An exposed β-strand poses a double problem for a binder: its backbone needs hydrogen-bond partners to replace water, while the side chains beside it need neighbours of matching shape and polarity. This site on Immunity protein 10, from Weeksellaceae, combines strands and loops bearing aromatic, aliphatic and charged residues.

Target sequence: MDITNTAKEIFINDDSLISTSIEEIKFNKDEHGETQIQITISGFSKKSKFSKIGLLFNNIVEFNFYYNSDYIFYNIEAYKLIYFDNQIYLSLDPDESTDDKSENDSDFILAKRLELLL

Starting minibinder, 68 residues: HNADGEQRVYFPLDPDDPTVVIEIEIDGNTLILRFLRNAEPEIDPNIRFVAPDIEIDPLDGRLRGRFQ

Predicted structure:
């Protein structure tokens, strides 16, 4: 299901990504040879309609992850999920001094399309 | 076969628990990061990651890509 322009309205309240866990990040090529990124997330609240989901990012513009640092990002403690300029942006280590995309955000993906996989 | 075979490497994620690791798997056109508990890590410092469309630095712990 394409959620590119509705994603911030889906992951609210009991369906929030806060306190969930990333199980897997998969980088793969689509049918056109372009890189896709799929994040598998679990550990939603018992009140959530989700238990385990995939976030499939297509048409990647940019991404940056630190997987070998003192910061462990696989448990989501904070995030930014922003749709702007026909692009979807997810940061898993956001600069919390602003609600907008920031040069100080880390662990992020910028893409043109996001699909929800159940 | 250099850089074209299946490769798996492990990095610790928790300094207090060596069985909590990230598994990085490279298999042709697929790069997978798995966050594992109770793993039996096997670390080879000579393994290099090859992902033609992705910058990988296993010593710096960064994965980065920019596509225009």
């Amino acid at each position: 299901m394409d959620i590119t322009n509705t994603a911030k309205e889906i992951f609210i309240n009991d369906d929030s990504l806060i306190s969930t866990s990333i199980e897997e990040i998969k980088f793969n090529k689509d049918e056109h040879g372009e890189t896709q990124i799929q994040i598998t997330i679990s550990g939603f609240s018992k009140k959530s309609k989700f238990s385990k989901i995939g976030l499939l990012f297509n048409n990647i513009v940019e991404f940056n992850f630190y997987y070998n640092s003192d910061y462990i990002f696989y448990n989501i403690e904070a995030y930014k999920l922003i749709y702007f300029d026909n692009q979807i942006y997810l940061s898993l280590d956001p600069d919390e001094s602003t609600d907008d995309k920031s040069e100080n955000d880390s662990d992020f993906i910028l893409a043109k399309r996001l699909e929800l996989l159940l | 076969h250099n850089a074209d075979g299946e490769q798996r490497v492990y990095f610790p994620l928790d300094p207090d628990d060596p069985t909590v690791v990230i598994e990085i798997e490279i298999d042709g056109n697929t790069l997978i990061l798995r966050f594992l508990r109770n793993a039996e890590p096997e670390i080879d410092p000579n393994i290099r990651f090859v992902a033609p469309d992705i910058e990988i630095d296993p010593l710096d712990g960064r994965l980065r890509g920019r596509f225009q």

Nothing here was measured, and all structures and effects on binding are a model's predictions. Each trial makes substitutions in the parent, the best binder so far.

## Trial 1: Positions 29 and 67

What follows from changing loop residue Asn29 to Asp and Phe67, in strand 5, to Leu?

Prediction: Binding is expected to stay about the same, and the start remains the parent. The model places neither design reliably on the target, so contacts offer no explanation.

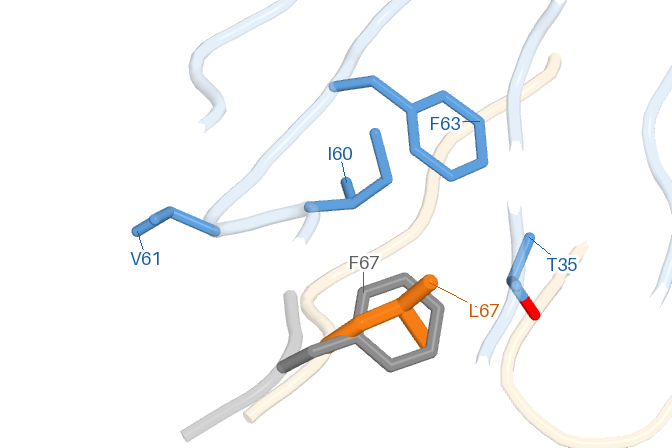
Phe67 to Leu, with the old side chain gray, the new one orange, and target Thr35, Ile60, Val61 and Phe63 blue. Only one of the repeated predictions is pictured each time, with dashes for its possible hydrogen bonds; the text goes by what most predictions agree on, which may be fewer bonds.

## Trial 2: Positions 13 and 67

What about Leu13 to Asp, in a loop, with Phe67 to Met?

Prediction: The pair is predicted to weaken binding and is dropped. Aspartate puts a charge where hydrocarbon was, but without a dependable pose the cause is unknown.

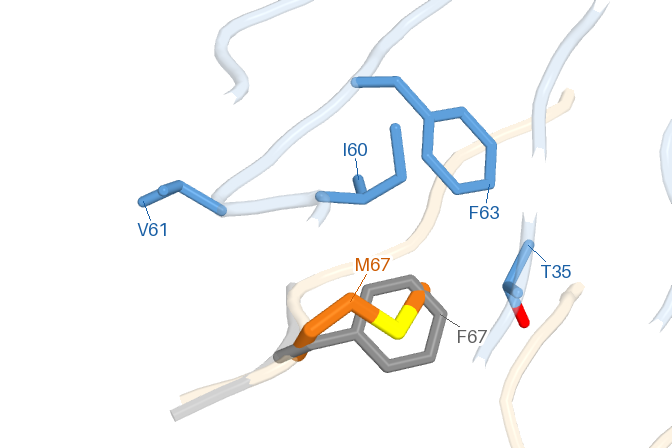
Phe67 to Met, with target Ile60 and Phe63.

## Trial 3: Positions 12 and 31

How do Pro12 to Ala in strand 1 and Leu31 to Tyr in strand 3 fare?

Prediction: This variant is less likely to bind, by the model, so the parent stays. Alanine frees the backbone and tyrosine adds bulk, but the placement remains too uncertain to implicate either.

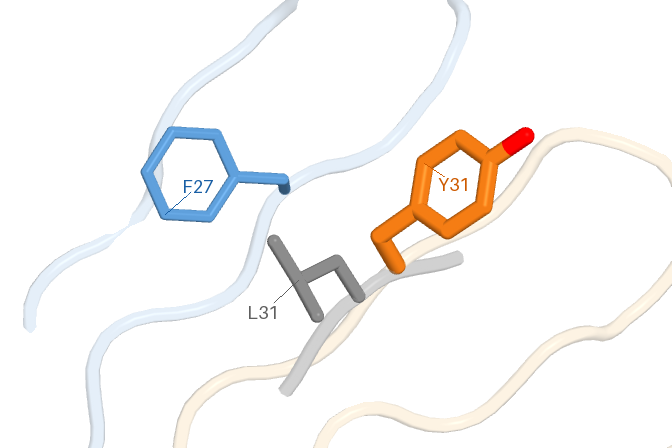
Leu31 to Tyr, with target Phe27.

## Trial 4: Positions 11 and 60

What happens with Phe11 to Tyr in strand 1 and Asp60 to Ala in a loop?

Prediction: The modelled interface improves, and both substitutions carry forward. The binder now adopts a credible pose, with Tyr11 against target Tyr67 and Ala60 grazing target Tyr66 and Asn68. Removing a charge near these rings may help, though neither substitution is tested alone.

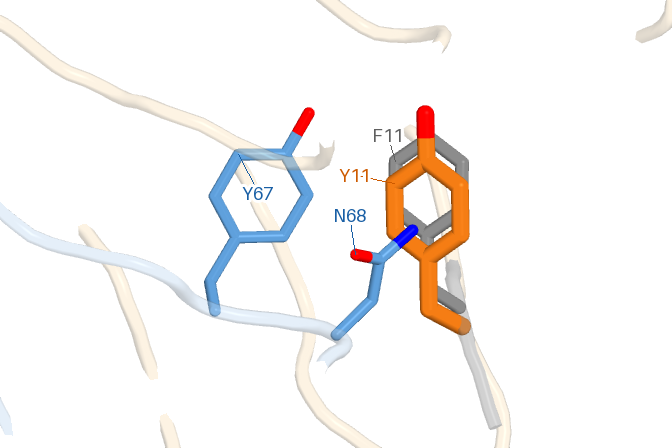
Phe11 to Tyr, with target Tyr67 and Asn68.

## Trial 5: Positions 35 and 67

What comes of Phe35 to Asn, in strand 3, with Phe67 to Met?

Prediction: A much weaker binder is expected, and the parent stands. Its Phe35 nestles among target Ile22, Ile25, Phe73 and Tyr74, while its Phe67 meets target Thr35, Ile60 and Phe63. The variant has no reliable placement, suggesting that at least one ring anchors the binder.

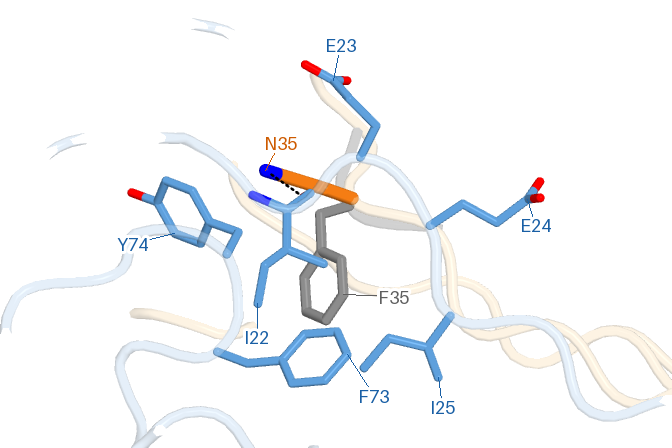
Phe35 to Asn, with target Ile22, Ile25, Phe73 and Tyr74.

## Trial 6: Positions 35 and 37

And Phe35 to Tyr, paired with Arg37 to Leu in the following loop?

Prediction: These are expected to reduce affinity sharply, and neither is kept. The parent's Arg37 only brushes target Tyr74 and Asn75, whereas its Phe35 occupies a hydrophobic patch. The pose becomes uncertain, perhaps because burying a hydroxyl there is costly, although Leu37 could also be responsible.

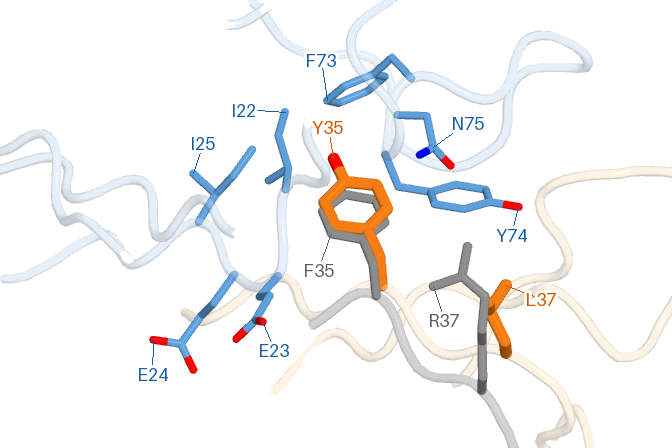
Phe35 to Tyr and Arg37 to Leu, with target Ile22, Ile25, Tyr74 and Asn75.

## Trial 7: Position 63

What does Leu63 to Val do in strand 5?

Prediction: The modelled interface improves greatly, giving a new parent. Leucine touches target Phe27 and Tyr67; valine also packs against target Phe63 and Phe65, keeping the backbone hydrogen bond to the latter. Shorter and β-branched, it probably suits the strand and seats it better among the rings. Elsewhere, binder Leu13 takes over from Tyr11 and Ile24 against target Tyr67.

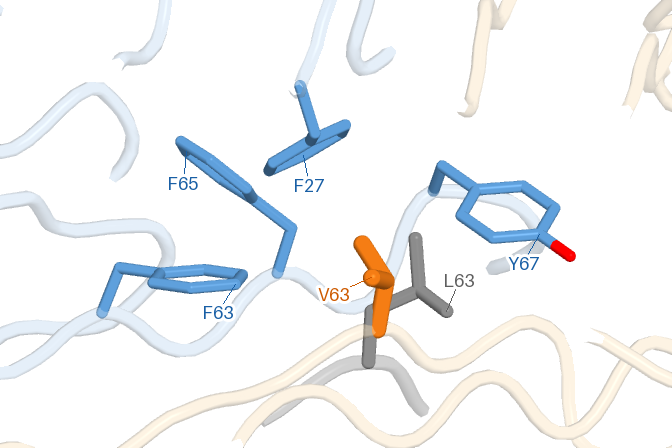
Leu63 to Val, with target Phe27, Phe63, Phe65 and Tyr67.

## Trial 8: Positions 29 and 56

How does Asn29 to Asp fare alongside Ile56 to Leu in strand 4?

Prediction: Together they are predicted to strengthen binding, and both are kept. Before and after, residue 29 rests against target Lys29 and residue 56 skims target Tyr67. Attraction between aspartate and lysine is a plausible reason, but its share is not isolated.

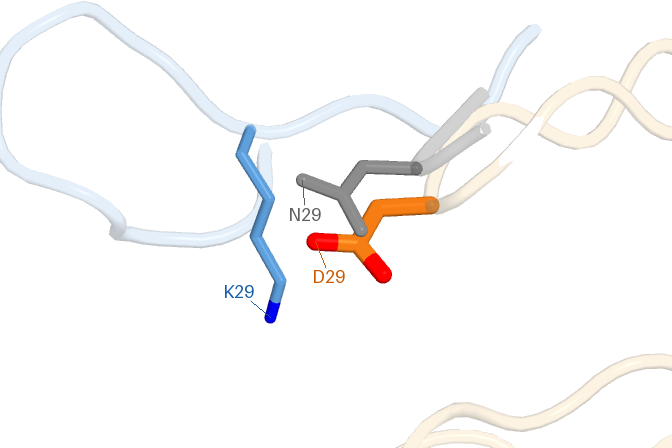
Asn29 to Asp, with target Lys29.

## Trial 9: Positions 12 and 58

What results from Pro12 to Val with Pro58 to Asp, a loop substitution?

Prediction: The modelled interface deteriorates severely, so both prolines stay. Asp58 turns a glancing contact with target Tyr67 into a hydrogen bond, but binder Leu13 leaves that ring, and Val12 loses proline's light touch on target Ser69. Proline's rigidity may matter more than the added bond.

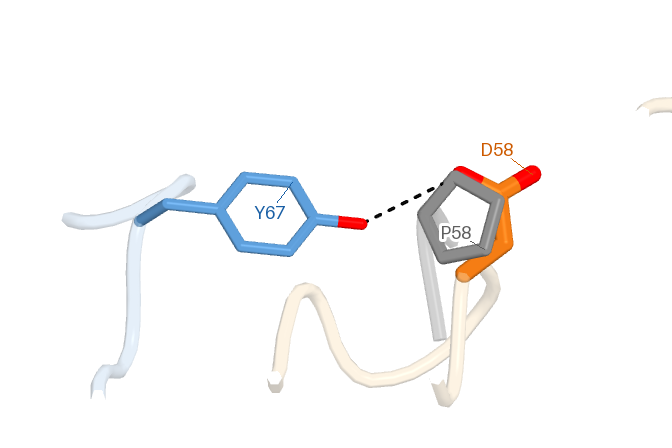
Pro58 to Asp, with target Tyr67.

## Trial 10: Positions 14 and 22

What about Asp14 to Ser in a loop and Ile22 to Val in strand 2?

Prediction: Expected affinity hardly moves, and the parent is retained. Residue 14 trades faint contacts with target Ile72 and Tyr74 for one with Asn68. Valine, though smaller, still reaches target Tyr67.

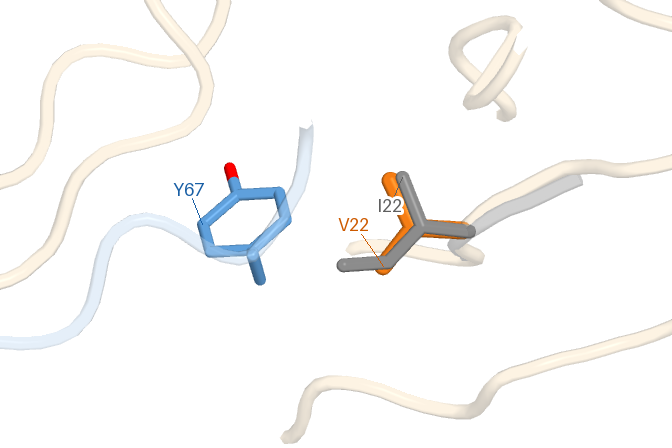
Ile22 to Val, with target Tyr67.

## Trial 11: Positions 31 and 67

How does the binder take Leu31 to Arg with Phe67 to Tyr?

Prediction: It is far less likely to bind, by the model, and both are discarded. In the parent, Leu31 packs and pairs backbones with target Phe27, as binder Phe67 does with target Val61. No trustworthy pose remains, possibly because a charge or hydroxyl fits these nonpolar contacts poorly.

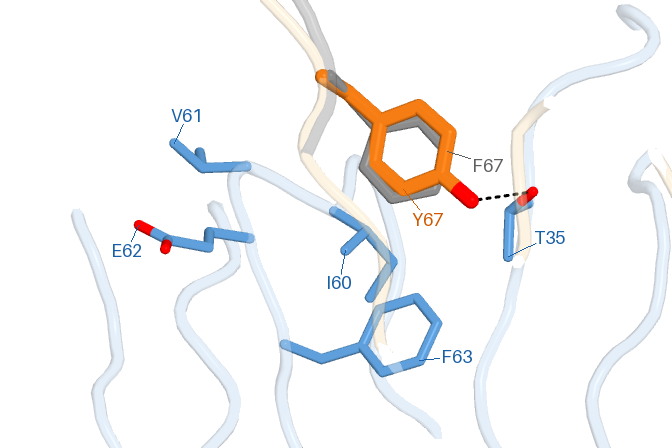
Phe67 to Tyr, with target Thr35, Ile60, Val61 and Phe63.

## Trial 12: Positions 9 and 22

What if Ile22 to Val accompanies Val9 to Ala in strand 1?

Prediction: This is expected to be a stronger binder and becomes the parent. The contacts do not explain why: residue 22 still meets target Tyr67, and neither side chain at 9 consistently touches the target. Comparison with trial 10 hints at an indirect role for Ala9.

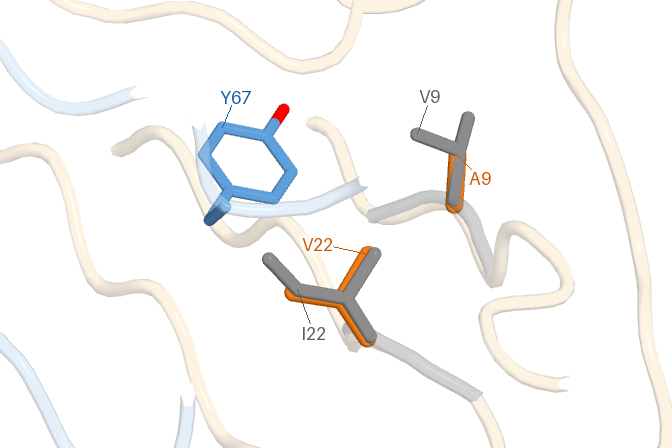
Ile22 to Val and Val9 to Ala, with target Tyr67.

## Trial 13: Positions 20 and 32

What follows from Val20 to Arg in a loop and Ile32 to Thr in strand 3?

Prediction: Modelled binding is much the same, leaving the parent in place. Arg20 only skims target Tyr74, where valine packed, and Thr32 keeps target Glu24 but loses Lys26. These contacts seem to allow some latitude.

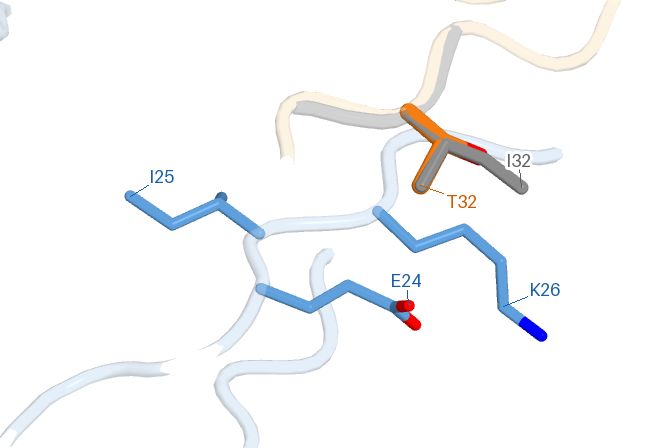
Ile32 to Thr, with target Glu24, Ile25 and Lys26.

## Trial 14: Positions 13 and 35

What do Leu13 to Phe and Phe35 to Trp bring?

Prediction: Computed binding is essentially unchanged, and neither is adopted. Phe13 retains target Asn68 and Tyr74 but loses Tyr67. Trp35 keeps most of phenylalanine's packing, exchanges target Tyr74 for Glu24, and hydrogen-bonds to the backbone of target Tyr67. The patch apparently accepts a larger ring whose polar group finds a partner.

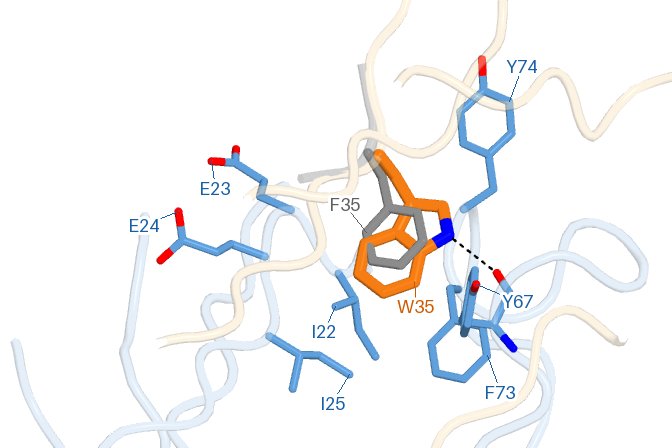
Phe35 to Trp, with target Ile22, Ile25, Tyr67 and Phe73.

## Trial 15: Position 30

What is the effect of Thr30 to Ile in strand 3?

Prediction: The modelled interface holds about level, so threonine stays. It rests on target Lys26 and Asn28, which isoleucine merely grazes. Both are β-branched, which may count for more here than those contacts.

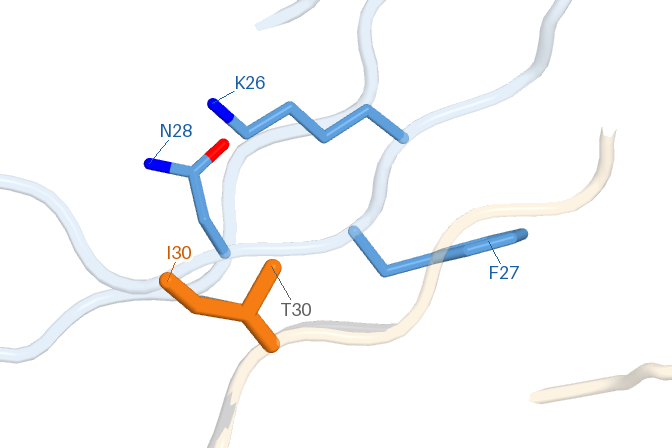
Thr30 to Ile, with target Lys26, Phe27 and Asn28.

## Trial 16: Position 57

How does Asp57 to Tyr, in strand 4, turn out?

Prediction: It is predicted to weaken binding greatly and is rejected. Aspartate lightly touches target Tyr67, while tyrosine finds no lasting partner. Binder Pro12 loses its backbone hydrogen bond to target Asn68, and binder Leu13 leaves target Asn68 and Tyr74, suggesting that aspartate supports the interface indirectly.

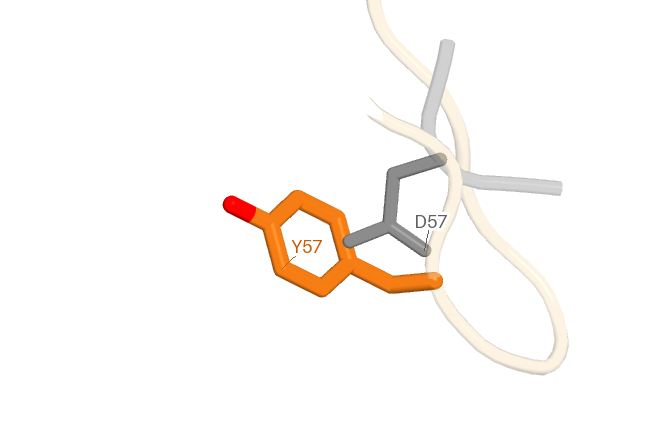
Asp57 to Tyr, with the old binder overlaid on the new pose and no target residue near enough to draw.

## What the predictions favor

The best design overall comes from trial 12 and is expected to bind far better than the start. It carries Val9 to Ala, Phe11 to Tyr, Ile22 to Val, Asn29 to Asp, Ile56 to Leu, Asp60 to Ala and Leu63 to Val.

Final sequence: HNADGEQRAYYPLDPDDPTVVVEIEIDGDTLILRFLRNAEPEIDPNIRFVAPDIELDPLAGRVRGRFQ

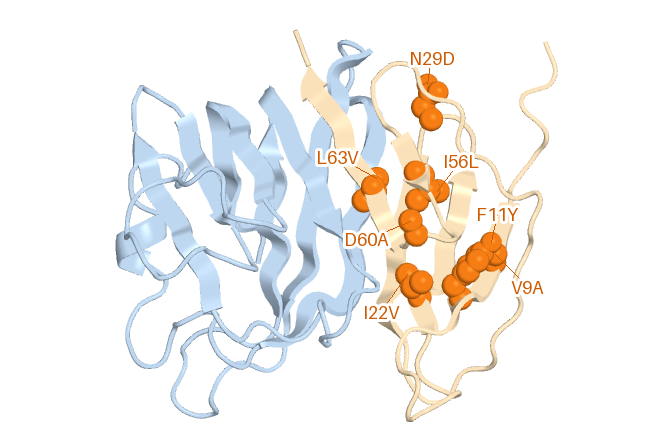
The final complex, with the target pale blue, the binder pale orange and side chains differing from the start as orange spheres.

The predictions favor a binder that pairs backbones along two stretches of the target. Binder Leu31, Leu33 and Phe35 bond to target Phe27, Ile25 and Glu23, while binder Gly61, Val63, Gly65 and Phe67 bond to target Tyr67, Phe65, Phe63 and Val61.

Along these strands they favor hydrophobic side chains: most clearly a compact valine at 63 and, judging from paired substitutions, leucine at 31, phenylalanine or tryptophan at 35, and phenylalanine at 67. Complementary charges surround them, with binder Arg34 and Arg66 meeting target Glu24 and Glu62, and binder Asp29 and Asp53 beside target Lys29.

They argue against tyrosine at binder position 57 and, less certainly, against arginine at 31, asparagine or tyrosine at 35, tyrosine at 67, and replacing the prolines at 12 and 58 together.